How can a small protein cover a long, greasy stretch of helices while also accommodating the polar side chains along its edges? That was the problem posed by an ESAT-6-like protein from Cellulomonas, whose site was lined with leucines, methionines and aromatic rings and bordered by serines and aspartates. Every structure and binding effect described here was computed, and none was measured.

The target sequence, possibly one domain of the full protein, was: MDHLAQAARDRVPDRGERGELGEDPRYAARMSELKVDPDELDSAVADIRASVTNVETSLDTLTVDLQSLSAQWTGAASDAFQSAYRSWNGDMSRMAANLRAIADLLHRASVAYTRTEAAVVERCS

The starting design, a 65-residue minibinder with two helices, was: DDDDDDDAAARFAAILAAPKRRQRRDLRRAADKINRILDALDDDDDDDDAIRRVLPPMYRFVDSM

Predicted starting complex, target first:
């Protein structure tokens, strides 16, 4: 498996005749890479933050529901499940915190991107 | 002995199934948005490196849910 994956990376691609056709209309299509609009970036940050809130709320609800149900099931197996859930809840909380930290970094990138755009516009006026 | 514990484990798994699926979807959606943004940004920023360290463990965790 890993050997085949490496060989696939080394193989000549089965693509067509792309290459150094810079003056053709196909060059313009190649320049159609995704551009980051600051407003779209801010919207994405808000969506990420909403997802984090949804996860945190869901974890709180599950914790309460499972505590209620575990009162009906006791013993060593129940203790093992409660311990596993506690560990999983911690992992989920850590992922949510990581997402929140990333949202903060992306917001900072949005501000920096807006400054660069303004500088370019000023230069081209 | 073990049969009763297995039945209880199945009940807890069933209770968790739908909420975990929704949580997995929400986390994956967020990770995909982050990944798309990173692809659009230049790679000459230290903040990109910090995000790149977090993203693969996130995907692995989501896939294990």
């Amino acid at each position: 498996m890993d050997h085949l994956a490496q060989a696939a990376r080394d193989r000549v691609p089965d693509r067509g005749e792309r290459g150094e056709l810079g003056e053709d209309p196909r060059y313009a299509a190649r320049m159609s890479e995704l551009k980051v609009d600051p407003d779209e970036l801010d919207s994405a940050v808000a969506d990420i933050r909403a997802s984090v809130t949804n996860v945190e709320t869901s974890l709180d609800t599950l914790t309460v529901d499972l505590q209620s149900l575990s009162a009906q099931w006791t013993g060593a197996a129940s203790d093992a499940f409660q311990s596993a859930y506690r560990s999983w809840n911690g992992d989920m909380s850590r992922m949510a915190a990581n997402l929140r930290a990333i949202a903060d970094l992306l917001h900072r990138a949005s501000v920096a991107y807006t400054r660069t755009e303004a500088a370019v516009v000023e230069r081209c006026s | 002995d073990d049969d009763d514990d297995d039945d209880a484990a199945a009940r807890f798994a069933a209770i968790l199934a739908a909420p975990k699926r929704r949580q997995r979807r929400d986390l994956r959606r967020a990770a995909d948005k982050i990944n798309r943004i990173l692809d659009a940004l230049d790679d000459d920023d230290d903040d990109d490196d910090a995000i790149r360290r977090v993203l693969p463990p996130m995907y692995r965790f989501v896939d294990s849910m």

Each variant was built on the best design so far, called the baseline, and compared with it. Replacements always refer to the binder.

The variant p.Asp5Trp + p.Asp26Gln was a poorer predicted binder than the starting design. On the binder's first helix, Asp5 had rested against target Ala77, while Asp26 had only grazed target Ser51, Asn54 and Val55. The variant could not be placed reliably on the target, so neither the bulky ring nor the lost charges could be singled out as the cause.

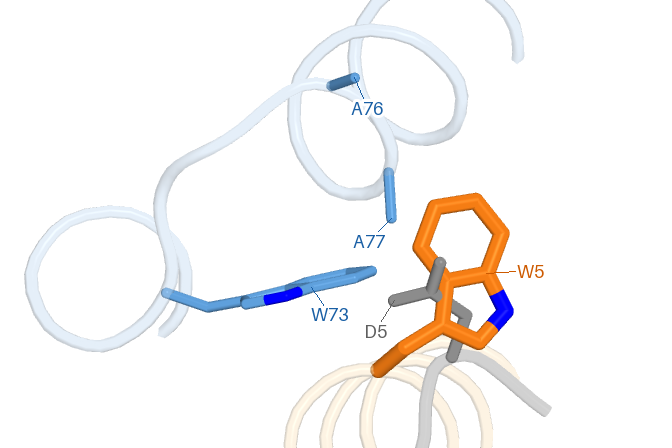
The site of p.Asp5Trp near target Trp73, Ala76 and Ala77, with the old side chain in gray, the new one in orange and target residues in blue. Here and below, any dashes link polar atoms that lie close in one sampled model; the description keeps to bonds found in a majority of the models.

At the binder's C-terminus, p.Met65Leu ranked worse. Met65 had lain against target Met92, and with leucine the complex had no dependable arrangement. Both side chains are hydrophobic, so the reach and flexibility of unbranched methionine may have been what mattered.

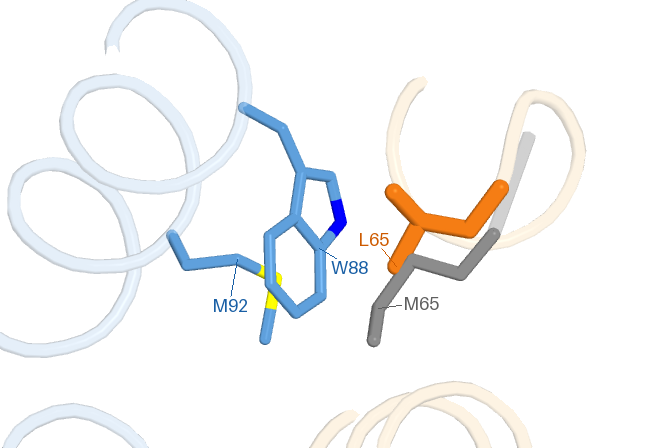
The p.Met65Leu replacement beside target Trp88 and Met92.

The pair p.Leu27Gln + p.Met58Ile was predicted to be very damaging. Binder Leu27 had touched target Val55 and Met92, and Met58, on the second helix, had met target Met95 and Leu99. No trustworthy binding geometry emerged. A polar amide in greasy surroundings and a stiffer, branched side chain were both plausible liabilities, but they were not tested apart.

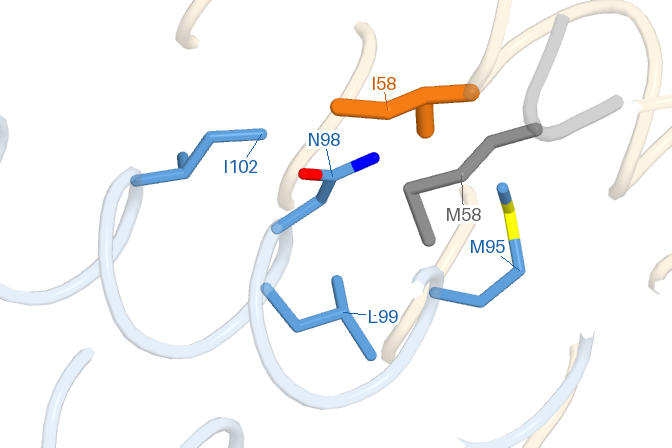
The p.Met58Ile replacement, overlaid on the earlier design's pose, with target Met95, Asn98, Leu99 and Ile102.

With p.Asp5Phe + p.Phe12Leu, predicted binding weakened sharply. Binder Phe12 had nestled among target Leu66, Leu69 and Trp73, a patch that a smaller leucine might fill less well. However, the variant's position on the target was uncertain, and an aromatic ring had again displaced Asp5 beside target Ala77, so either replacement could have been responsible.

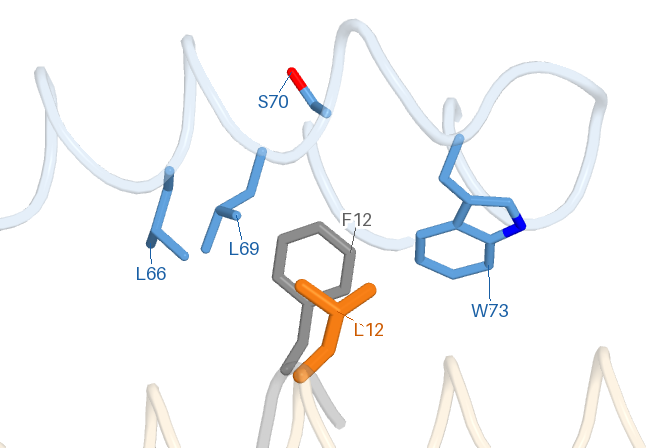
The p.Phe12Leu replacement, superimposed on the earlier design's pose, with target Leu66, Leu69, Ser70 and Trp73.

Trimming a carbon with p.Ile15Val was predicted to be harmless. Isoleucine had reached target Leu66 and Leu69, whereas valine kept only Leu66, and elsewhere binder Lys33 picked up target Ile48. The extra reach seemed dispensable, but with no gain to show, the baseline kept isoleucine.

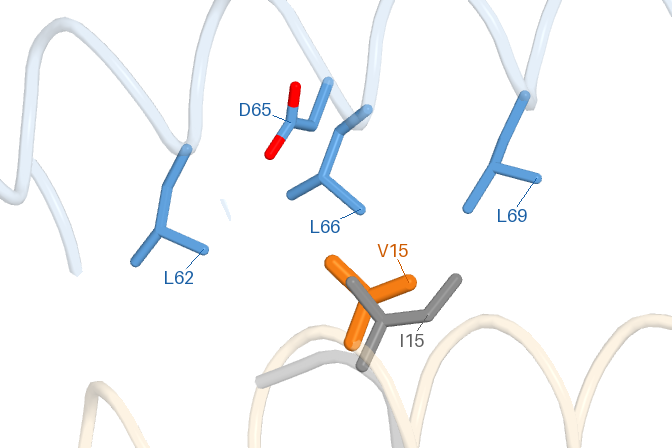
The p.Ile15Val replacement near target Leu62, Asp65, Leu66 and Leu69, with the old binder overlaid on the new pose.

The ranking also stayed about level with p.Ala8Ser. Serine leaned on target Trp73 as alanine had, although neighboring binder Ala9 lost touch with target Phe81. There was apparently room for a small hydroxyl beside the indole ring. The starting design remained the baseline.

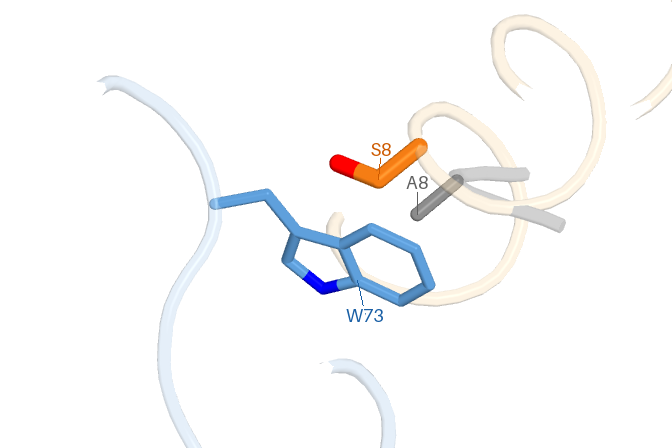
The p.Ala8Ser replacement beside target Trp73, with the old binder overlaid on the new pose.

On the second helix, p.Asp47Thr gave a better predicted binder. The binder's aspartate had scarcely reached target Leu105, whereas threonine settled against both Leu105 and Leu106, while binder Ile51 gave up its own contact with Leu105. Threonine's methyl group probably suited these leucines better than a short side chain ending in a charge. This variant became the baseline.

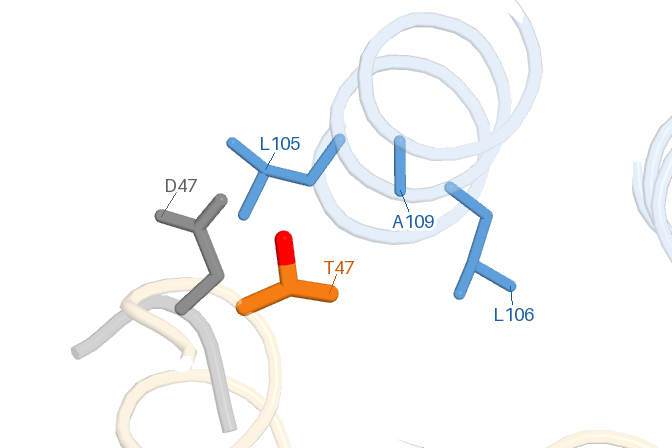
The p.Asp47Thr replacement with target Leu105, Leu106 and Ala109, with the old binder overlaid on the new pose.

The combination p.Leu16Ile + p.Pro19Tyr ranked far better. Binder Leu16 had touched target Leu62, Leu66, Phe81 and Tyr85, of which isoleucine retained Leu66 and Phe81. Proline had met only target Leu62, but tyrosine lay across Thr61 and Leu62 and hydrogen-bonded to target Asp65.

A ring tipped with a hydroxyl is well suited to a boundary between greasy and polar surface, and removing proline may also have steadied the helix. Neither replacement was tested alone, so the gain belonged to the pair, and both were carried forward.

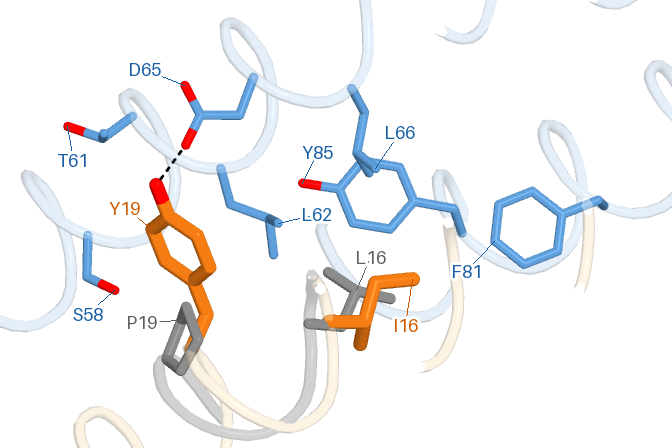
The p.Leu16Ile + p.Pro19Tyr replacements among target Ser58, Thr61, Leu62, Asp65, Leu66, Phe81 and Tyr85.

Against this new baseline, p.Lys33Leu + p.Val54Gln was predicted to be strongly harmful. Binder Lys33 had lain along target Ala44, Asp47 and Ile48, forming a salt bridge with that aspartate. Leucine still touched the latter two but could not pair with the charge. At binder position 54, valine's contact with target Ile102 gave way to glutamine's with Leu105. The whole binder shifted as well, making the loss hard to assign.

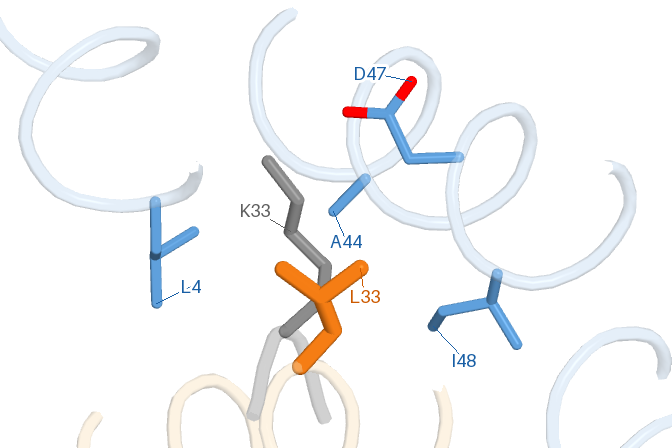
The p.Lys33Leu replacement near target Leu4, Ala44, Asp47 and Ile48.

The variant p.Gln23Ile + p.Ala31Phe was predicted to strengthen binding. Binder Gln23 had hydrogen-bonded to target Ser58 and touched Met92. Isoleucine gave up that bond and fitted among target Val55, Ser58, Leu59 and Trp88. Binder Ala31 had hardly reached target Leu99, while phenylalanine covered both Met95 and Leu99. Added hydrophobic burial plausibly outweighed the lost hydrogen bond, though each replacement's share was unknown. Both joined the baseline.

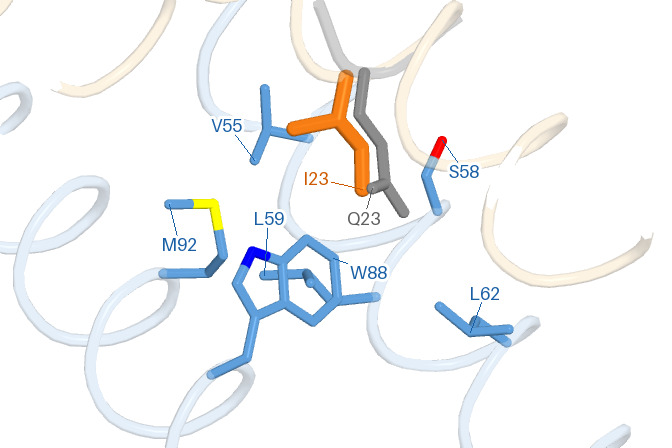
The p.Gln23Ile replacement among target Val55, Ser58, Leu59, Leu62, Trp88 and Met92.

Combining p.Lys33Leu + p.Phe61Met made little difference to the ranking. Leucine again stayed against target Asp47 and Ile48 without the salt bridge, and methionine took over phenylalanine's contacts with target Met92 and Met95. A flexible hydrophobic chain seemed able to stand in for the ring, at least in this pairing. Neither replacement was kept.

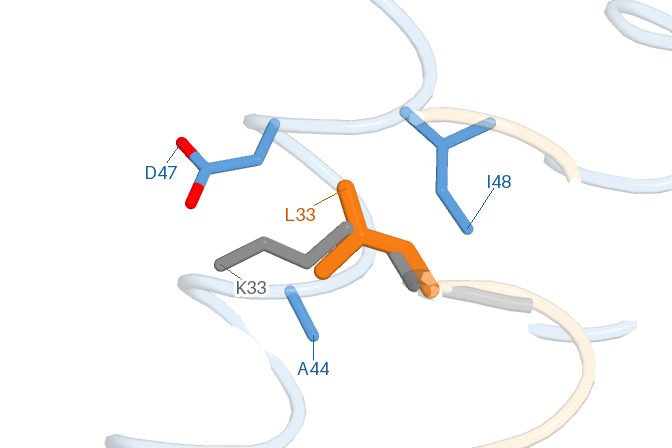
The p.Lys33Leu replacement beside target Ala44, Asp47 and Ile48.

A much poorer predicted binder came from p.Ala8Pro + p.Met58Tyr. Proline preserved alanine's contact with target Trp73, but tyrosine only brushed target Met95, where methionine had engaged both Met95 and Leu99. The binder moved on the target, and its Ile34 and Ile37 lost hold of target Leu106 and Val45, respectively.

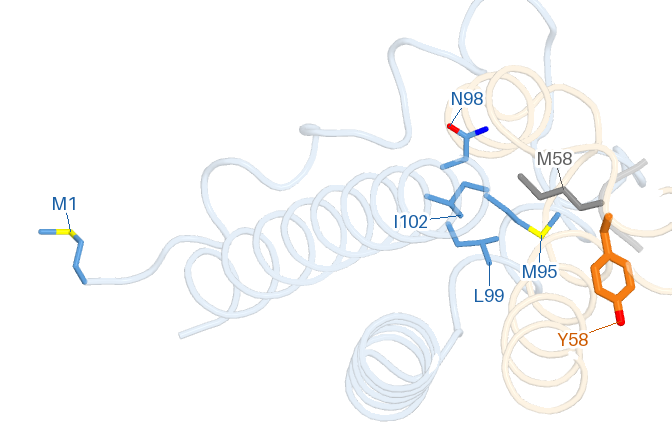
The p.Met58Tyr replacement near target Met1, Met95, Asn98, Leu99 and Ile102.

Alone, p.Ala8Pro was predicted to be tolerated, leaving the baseline unchanged. Proline still sat against target Trp73, although the hydrogen bond from binder Asp5 to that residue disappeared. Helices accept proline most readily near their beginning, which may explain why it cost so little here.

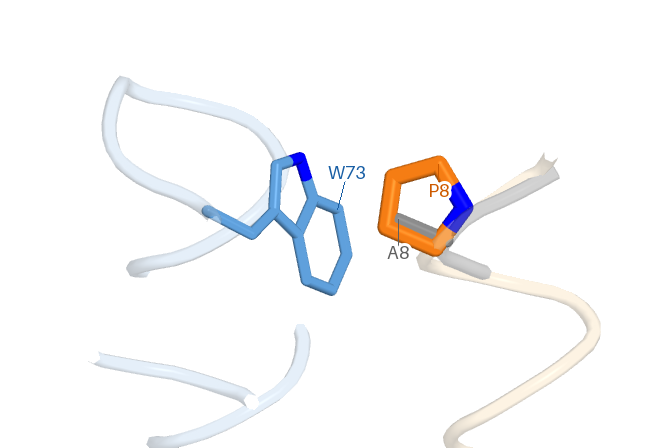
The p.Ala8Pro replacement against target Trp73.

By itself, p.Met58Tyr ranked far worse, which showed that it was enough to account for the pair's decline. Tyrosine made no lasting contact with the target, abandoning Met95 and Leu99, and binder Ile34 and Ile37 again lost the same partners. The rigid, polar-tipped ring probably could not enter the space that methionine had threaded into.

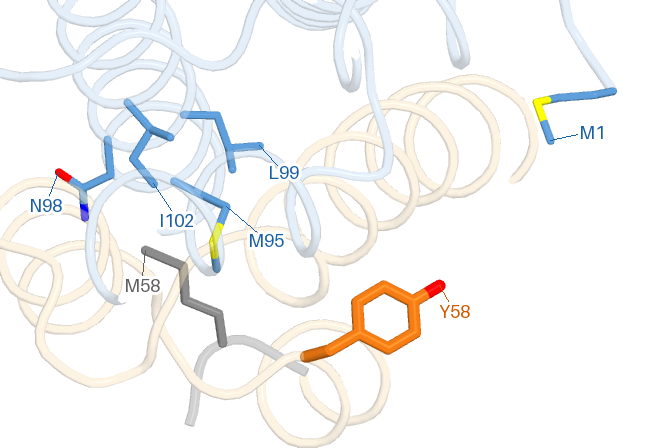
The p.Met58Tyr replacement with target Met1, Met95, Asn98, Leu99 and Ile102.

Enlarging a side chain on the first helix with p.Ile34Phe was predicted to weaken binding greatly. Phenylalanine kept isoleucine's contacts with target Ile48, Ile102 and Leu106 and even added Leu99. Yet binder Ile37 parted from target Val45, and binder Leu38 from target Leu106. The ring may have overfilled its pocket and propped its neighbors away, a reminder that touching more residues need not mean fitting better.

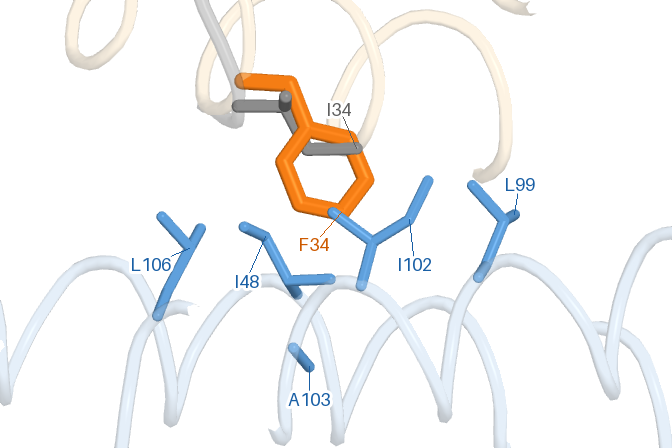
The p.Ile34Phe replacement among target Ile48, Leu99, Ile102, Ala103 and Leu106.

The charged pair p.Thr47Glu + p.Asp49Arg was predicted to be roughly neutral and was not adopted. Glutamate touched target Leu105 as threonine did in the baseline, while binder position 49 had no persistent target contact with either side chain. Charge alone therefore seemed an unlikely reason for aspartate's poorer showing at binder position 47. Glutamate's longer chain may have offered the leucine some hydrocarbon that aspartate could not.

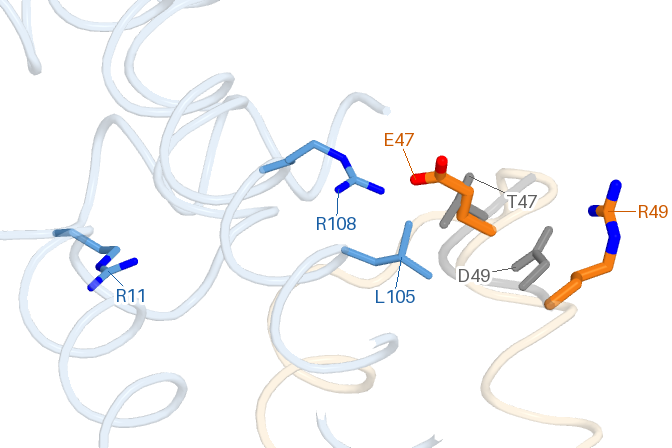
The p.Thr47Glu + p.Asp49Arg replacements near target Arg11, Leu105 and Arg108.

On its own, p.Lys33Leu ranked about the same as the baseline and was set aside. Leucine lost the salt bridge to target Asp47 but lay against target Ala44, Asp47 and Ile48, so packing may have compensated for the ion pair. This cast suspicion on p.Val54Gln, alone or in combination, for the earlier steep drop, although that variant had been built on an older baseline.

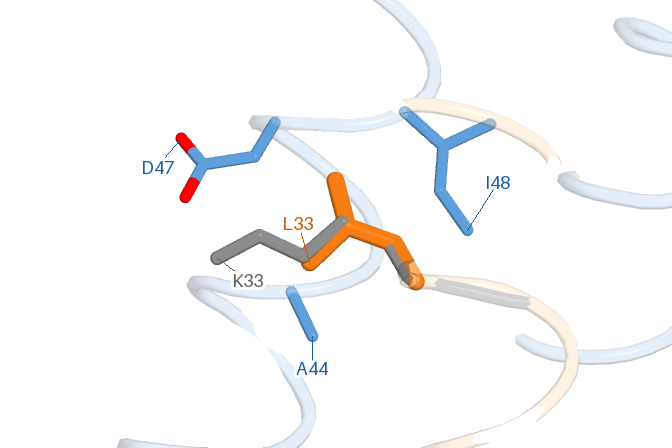
The lone p.Lys33Leu replacement with target Ala44, Asp47 and Ile48.

The best design overall carried p.Leu16Ile + p.Pro19Tyr + p.Gln23Ile + p.Ala31Phe + p.Asp47Thr. It ranked far better than the starting design, and its interface was modelled with confidence.

Its sequence was: DDDDDDDAAARFAAIIAAYKRRIRRDLRRAFDKINRILDALDDDDDTDDAIRRVLPPMYRFVDSM

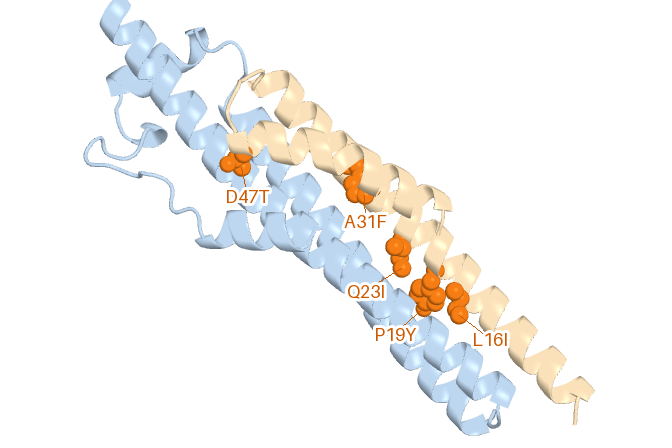
The final complex, with the target in pale blue, the binder in pale orange and the side chains that differ from the start as orange spheres.

For this target, the predictions favored a long hydrophobic stripe with side chains sized to each pocket. Along the binder's first helix, that meant Phe12 against target Leu66, Leu69 and Trp73, aliphatic residues at positions 16, 23 and 27, and Phe31 over target Met95 and Leu99. Tyr19 served the polar edge by hydrogen-bonding to target Asp65. The evidence for all of these came from paired replacements.

Single replacements gave firmer guidance: isoleucine at binder position 34 for the pocket formed by target Ile48, Ile102 and Leu106, flexible methionines at 58 and 65, and threonine rather than aspartate at 47 beside target Leu105. Binder positions 8, 15 and 33 were forgiving, and the salt bridge appeared optional. The predictions argued against aromatic rings at 34 or 58 and leucine at 65, and, less certainly, against aromatics at 5 and glutamine at 27 or 54.